User: The target is a C40 family peptidase from Treponema.

Target sequence: MTADIDDLIGIPYKDHGRDHNGMDCYGLAIEAAARFGYKLNDVVYENHNAELADVYAPTLNVHRIEKPREGALLEMTADNGNLHIGICINNKEFIHETRNGSRINRIGVLPVRNIYGIDIRL

Starting minibinder: QKRKRKRKRPKYRIYIYRVGTLDPEDVEMQIQHLKFLLRKTSDEEARELLRQHIRLLENGASDEEIEEFIEYVAERFGVDPDDEDGVEIEIPVN

Structure prediction before any mutation:
């Protein structure tokens, strides 16, 4: 692992949160992507059911890739059907925000819809 | 004469892991998400695969049972069954 993300583990869930006192999955992904040198654009939304590719990917400056790799963005579905995202920390694991706080999980524990590379470098 | 265009269905990548690859908590998490997908899937082949996968996970399937399922899925979807962690397939969802 080429970036330090240890302080991103255990951050409590907060809808629309963007700091270490609380984040949602977008806030966590933006910060994690930054740790790997990628600028993931933030979105403000009222609709958690939107698919990333249909609504947000053109404004996020991302491109589809076939295999997970460090710094890749995962598009997944939460068990309530909401759009869920996370950042790969290597080719097998990803970091994301959950109702029980941020954590690392194995890629594939949640069904994966698409995998993206982030176009913009910090 | 007018032909209806087929609607493009989104696909999800489903990961089938060998026994011991996931922690017990992650197995439970995977079960919940597979059940969600089952409720959203109308393709009968995909539904059968999801049911079989969920059943194996819930029953604590043996190494042999999971390997048989992996071999079946790998042949059907044309994927390599020899990957260390398991196999990945794509299924259509509504």
């Amino acid at each position: 692992m080429t970036a330090d993300i240890d302080d991103l583990i255990g951050i409590p869930y907060k809808d629309h949160g963007r700091d270490h006192n609380g984040m949602d999955c977008y806030g966590l992904a933006i910060e994690a992507a930054a740790r790997f040198g990628y600028k993931l654009n933030d979105v403000v939304y009222e609709n958690h059911n939107a698919e990333l590719a249909d609504v947000y990917a053109p404004t996020l400056n991302v491109h589809r890739i076939e295999k997970p790799r460090e710094g890749a963005l995962l598009e997944m579905t939460a068990d309530n059907g909401n759009l869920h995202i996370g950042i790969c920390i290597n080719n097998k694991e990803f970091i994301h925000e959950t109702r029980n706080g941020s954590r690392i999980n194995r890629i594939g524990v949640l069904p994966v819809r698409n995998i993206y590379g982030i176009d913009i470098r910090l | 004469q007018k032909r209806k265009r087929k609607r493009k269905r989104p696909k999800y990548r489903i990961y089938i892991y060998r026994v011991g690859t996931l922690d017990p908590e992650d197995v439970e998490m995977q079960i919940q998400h597979l059940k969600f997908l089952l409720r959203k899937t109308s393709d009968e082949e995909a539904r059968e695969l999801l049911r079989q996968h969920i059943r194996l996970l819930e029953n604590g399937a043996s190494d042999e049972e999971i390997e048989e399922f992996i071999e079946y899925v790998a042949e059907r979807f044309g994927v390599d069954p020899d990957d260390e962690d398991g196999v990945e397939i794509e299924i259509p969802v509504n």

All structures and outcomes here are computed predictions, with no confirmation by experiment. Should the binder mutations R13H/Q30A be avoided?

Model: Yes, predicted binding drops sharply, so the starting design remains the reference. On the binder's first strand, R13 forms a salt bridge and a hydrogen bond with target E66 and lies against V112 and I115. Histidine holds on only to V112. On the first helix, alanine cannot make Q30's hydrogen bond to the backbone of target G108. Either mutation could be responsible.

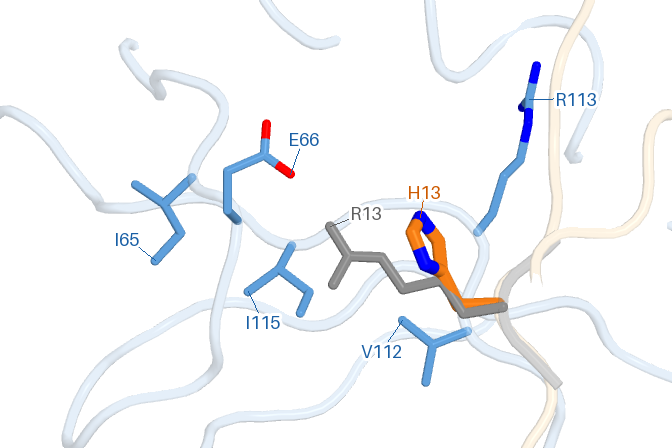
R13H near target E66, V112 and I115, with the old side chain gray, the new one orange and target residues blue. These views use one predicted model apiece and draw its polar contacts as dashes; some don't hold up in repeat predictions, and the text doesn't count them.

User: Determine whether binding rises after R13Q/I14M.

Model: No, it is predicted to fall steeply. Glutamine loses R13's links to target E66 and its backbone pairing with V112. Binder I14 only grazes target P111, and methionine finds no lasting contact. This again suggests that the long, positive arginine matters, though it does not change alone.

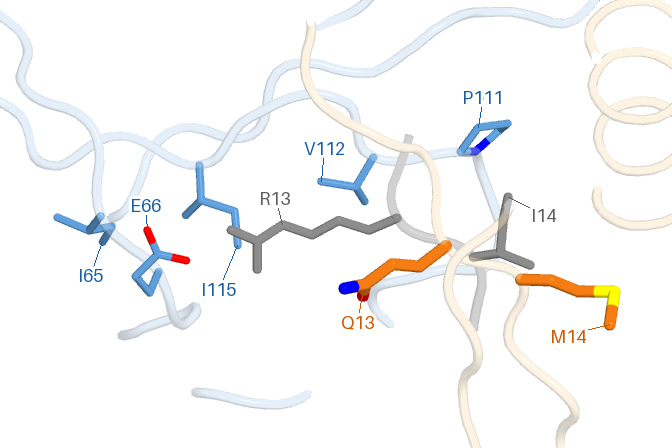
R13Q/I14M beside target E66, P111, V112 and I115.

User: How should Y12R/F36W rank against the reference?

Model: Below it in predicted binding. Binder Y12 hydrogen-bonds to target T77 and rests against P111 and R113. Arginine gives up T77 and brings a positive charge close to R113. On the helix, W36 meets target T77, D79 and G81 just as phenylalanine does, so repulsion at position 12 is the likelier cause.

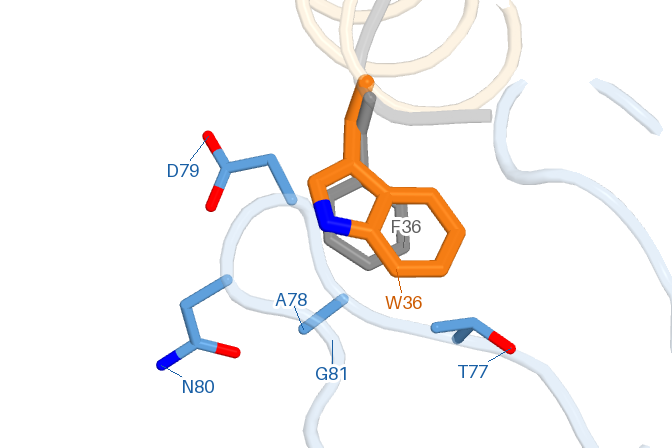
F36W beside target T77, D79 and G81.

User: Say whether K11R hurts or helps binding.

Model: Neither, according to the prediction. Lysine and arginine at this strand position both just brush target V112 and R113, so the swap keeps the charge and adds little. K11 stays.

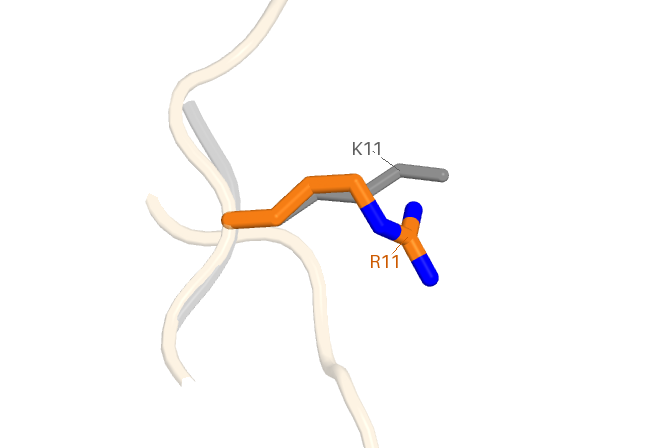
K11R, with no target residue near enough to be drawn.

User: Would L22W/D26L disrupt binding?

Model: Yes, severe disruption is predicted. In the reference, loop residue L22 sits against target R106 and V109, while helix residue D26 forms a salt bridge with target R103 and a hydrogen bond with N105. The mutant cannot be placed reliably, so its contacts are unknown. Leucine cannot supply those polar bonds, and tryptophan may be too bulky.

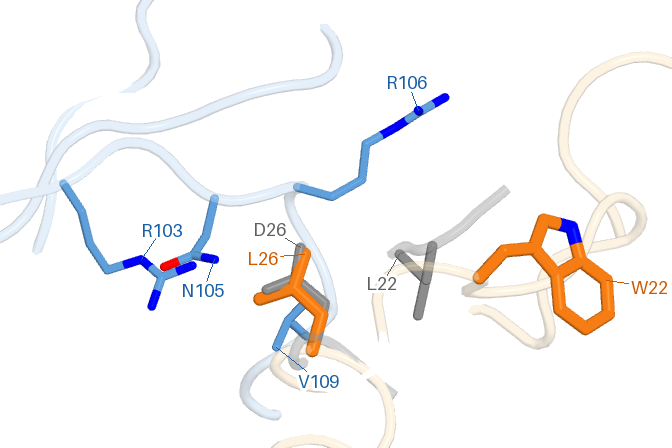
L22W/D26L laid onto the reference pose, near target R103, N105, R106 and V109.

User: Is L22F on its own an improvement?

Model: No, it is a regression in modelled binding. Phenylalanine reaches the same target residues as leucine, R106 and V109, while binder Q30 loses its hydrogen bond to target G108. A rigid ring may fit less well here, but the contacts give no clear explanation.

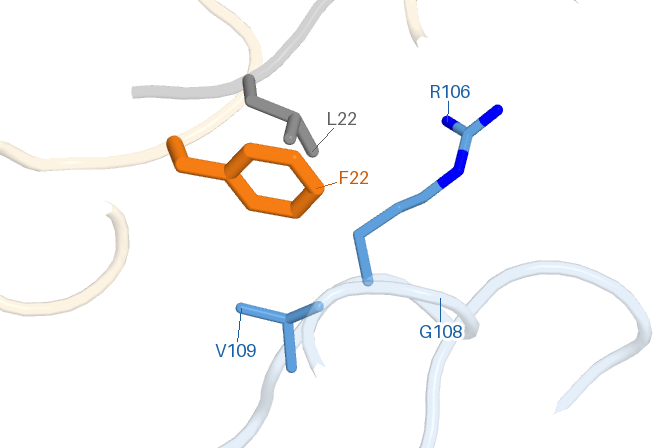
L22F beside target R106, G108 and V109.

User: Should H33F/L37F be avoided?

Model: Yes, computed binding drops a long way. Binder H33, on the helix, touches target A78, D79, L110 and P111 and hydrogen-bonds to the D79 backbone. F33 retains only P111. One turn along, L37 also leans on target P111, whereas F37 has no stable partner. The larger rings may keep the helix from seating, though their effects cannot be separated.

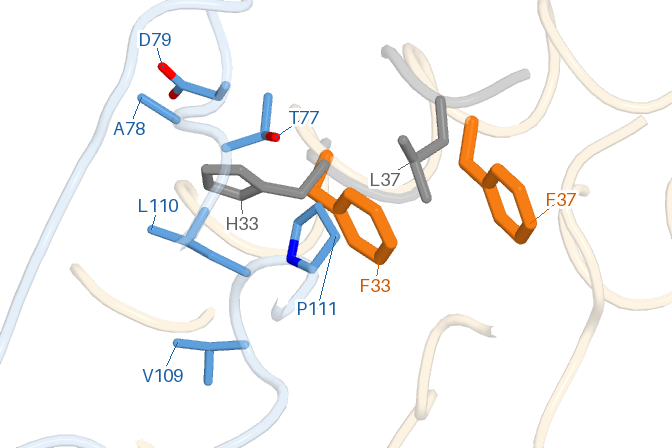
H33F/L37F near target A78, D79, L110 and P111.

User: Determine whether binding rises with Y12H.

Model: No, it is expected to stay flat, and the reference stands. Histidine keeps tyrosine's hydrogen bond to target T77 and its contact with R113, but no longer covers P111. A smaller polar ring seems adequate on this part of the strand.

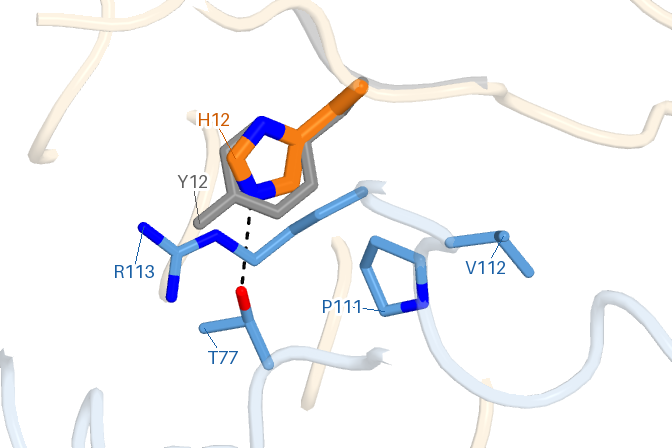
Y12H beside target T77, P111 and R113.

User: Where does L37K rank against the reference?

Model: Far below it in predicted binding. The mutant has no dependable docked arrangement from which to read contacts. Leucine offers a nonpolar surface to the ring of target P111, and a charged lysine is probably a poor substitute.

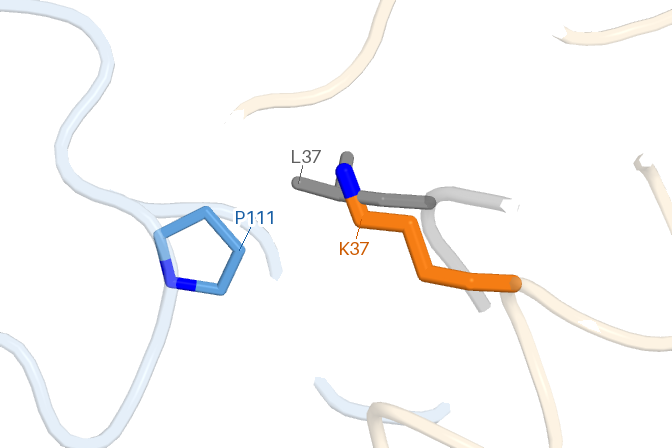
L37K beside target P111.

User: Does E25D hurt or help?

Model: Neither: modelled binding is about the same, and E25 is kept. This helix glutamate only skims target R103, and the shorter aspartate makes no consistent contact, so there appears to be little to lose.

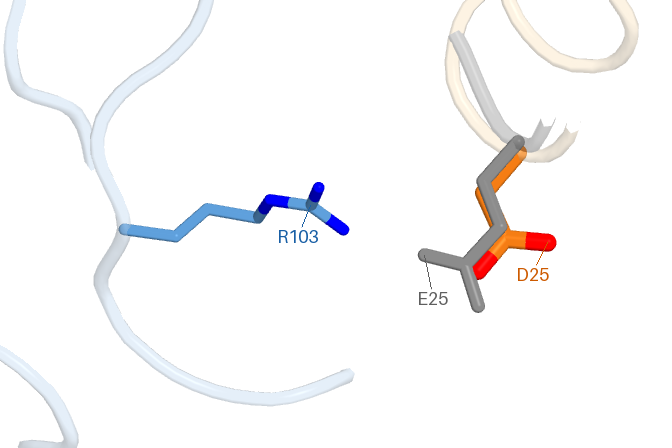
E25D near target R103.

User: Would Y12L disrupt binding?

Model: No, predicted binding looks undisturbed, and the reference is unchanged. Leucine stays against target P111 and R113 without tyrosine's hydrogen bond to T77, suggesting that this bond is dispensable. Elsewhere, binder Y17 gains a hydrogen bond to the backbone of target V109, while binder Q30 loses its bond to G108.

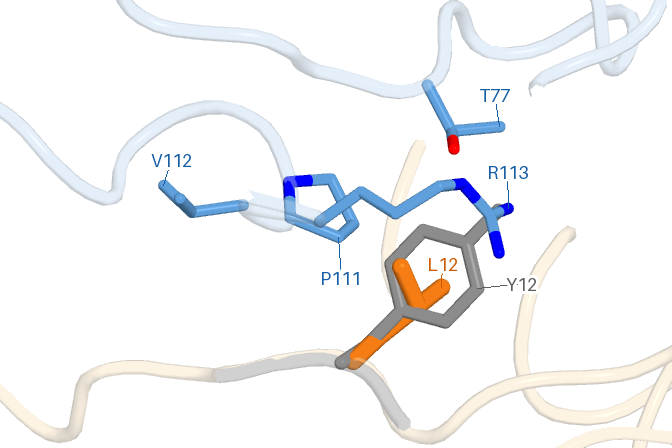
Y12L beside target T77, P111 and R113.

User: Does the Y12I/G86Y mutant represent an improvement?

Model: Yes, a predicted improvement, and it becomes the reference with both mutations. Isoleucine trades target T77 for V112 while keeping P111 and R113. Its branched side chain suits a strand and may help it settle. Binder I14 now rests on target P111, T21 makes a backbone hydrogen bond to target R106, and M29 reaches target N105, although D26 loses its salt bridge to target R103. Position 86, on the second strand, has no steady target contact before or after. The contacts point to Y12I, but an indirect contribution from G86Y remains possible.

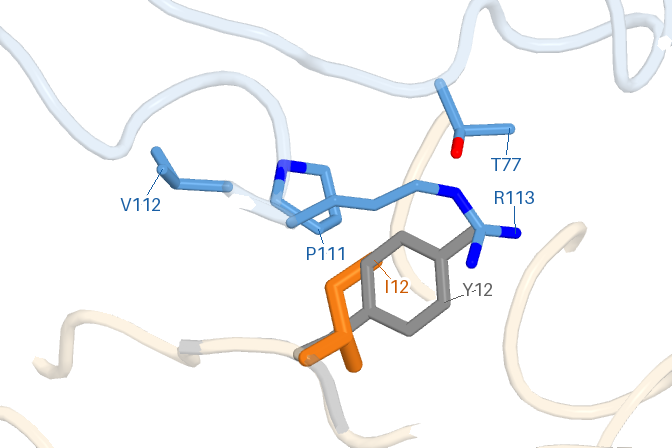
Y12I beside target T77, P111, V112 and R113.

User: On this new reference, should R13N/I14T be avoided?

Model: Yes, expected binding drops heavily. Binder R13 holds target E66, V112 and I115, and I14 covers P111, but neither replacement keeps a lasting contact. The binder shifts, bringing its F36 onto target P111. Short polar side chains seem unable to anchor this stretch of strand.

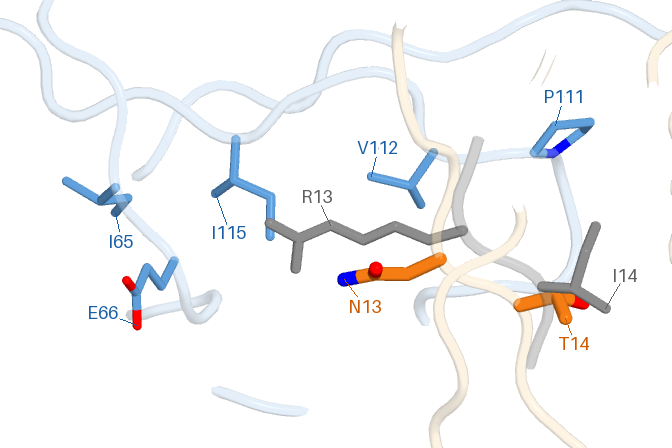
R13N/I14T near target E66, P111, V112 and I115.

User: Determine whether binding rises after I12R.

Model: No, the prediction is a large fall. Arginine loses isoleucine's packing against target P111, V112 and R113, and neighbouring binder I14 comes away from P111 too. This mutant isolates arginine at position 12 as unfavorable, plausibly because target R113 repels it.

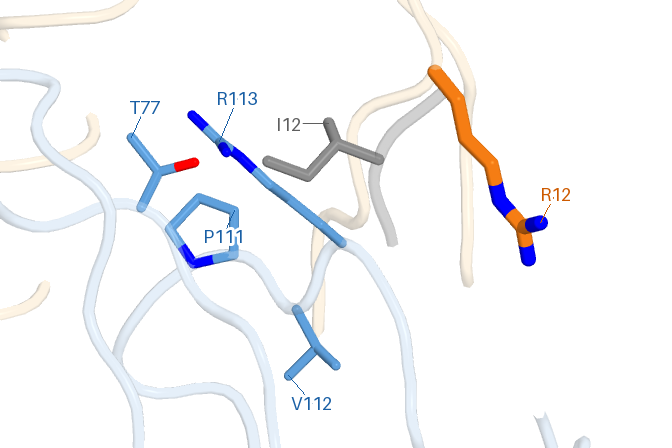
I12R near target P111, V112 and R113.

User: How should Q30Y be ranked against the reference?

Model: Far below it in computed binding. Tyrosine still touches target V109 but lacks glutamine's hydrogen bond to the G108 backbone. Binder I14 and H33 also lose target P111 and A78, respectively. Since Y12L sheds the same hydrogen bond at no clear cost, the ring's bulk may be part of the problem.

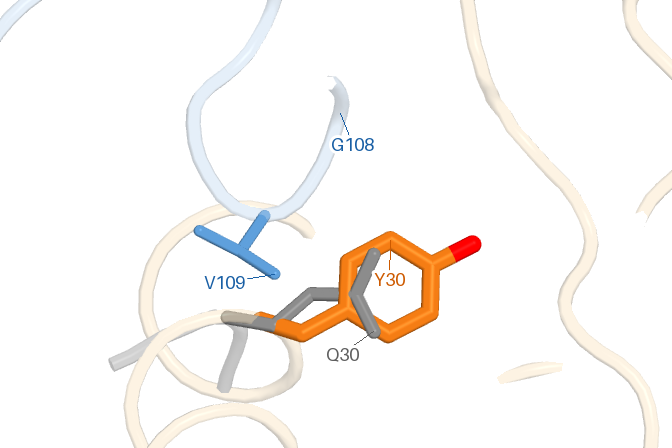
Q30Y beside target G108 and V109.

User: Say whether H33A hurts or helps.

Model: It helps predicted binding and is carried into the reference. Alanine keeps target P111 and gives up histidine's contacts with A78, D79 and L110. Binder M29 and Q32 now reach target D79, and Y17 meets target G108, while binder T21 and M29 release target R106 and N105, respectively. A small side chain may let the helix seat better. This also suggests that losing histidine's contacts does not by itself explain the H33F/L37F result.

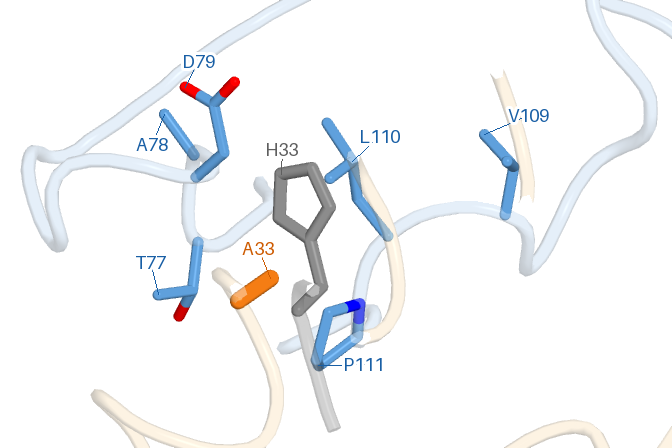
H33A near target A78, D79, L110 and P111.

User: Would Q32R disrupt binding?

Model: No, modelled binding is essentially unchanged, and Q32 stays. Arginine keeps this helix position's contact with target D79 and adds a salt bridge to it, and binder A33 now touches D79 as well. The new charge also lies near target R99, so attraction and repulsion may cancel.

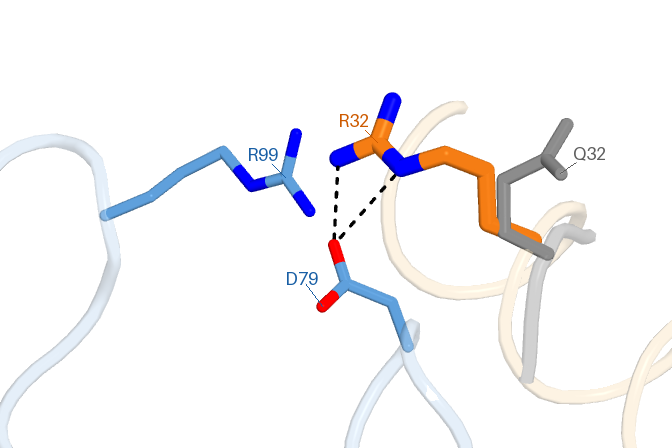
Q32R near target D79 and R99.

User: Which design is best overall, and what does this target want from a binder?

Model: The best is Y12I/H33A/G86Y, with a confidently modelled interface and predicted binding far better than at the start.

Final sequence: QKRKRKRKRPKIRIYIYRVGTLDPEDVEMQIQALKFLLRKTSDEEARELLRQHIRLLENGASDEEIEEFIEYVAERFGVDPDDEDYVEIEIPVN

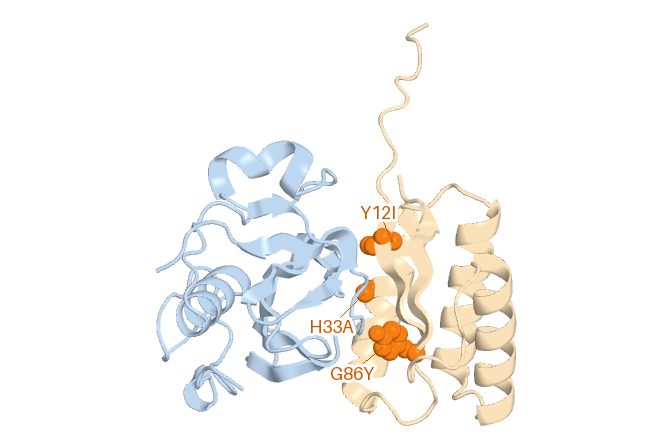
The whole final complex, with the target pale blue, the binder pale orange and the side chains of Y12I/H33A/G86Y as orange spheres.

The predictions favor a binder that grips the target segment from R103 to I115 with a strand and a helix. On the strand, they favor arginine at 13, pairing its backbone with target V112 and its charge with E66. Flanking isoleucines at 12 and 14 cover target P111, although tyrosine, histidine and leucine are also workable at 12. Binder Y15 and Y17 lie along target I107 and G108, but no mutant tests them.

On the helix, the predictions favor a small residue at 33 and leucine at 37, both against target P111, and glutamine at 30 for the target G108 backbone. Leucine is preferred to phenylalanine at loop position 22. Binder D26 complements target R103 and N105, though its separate contribution is unresolved, as is that of binder Y86. Positions 11, 25 and 32 tolerate the substitutions tried.

The changes to avoid, by these predictions, are arginine at 12, lysine at 37, aromatic rings at 22 or 30, and probably replacing R13 or enlarging 33 and 37 together.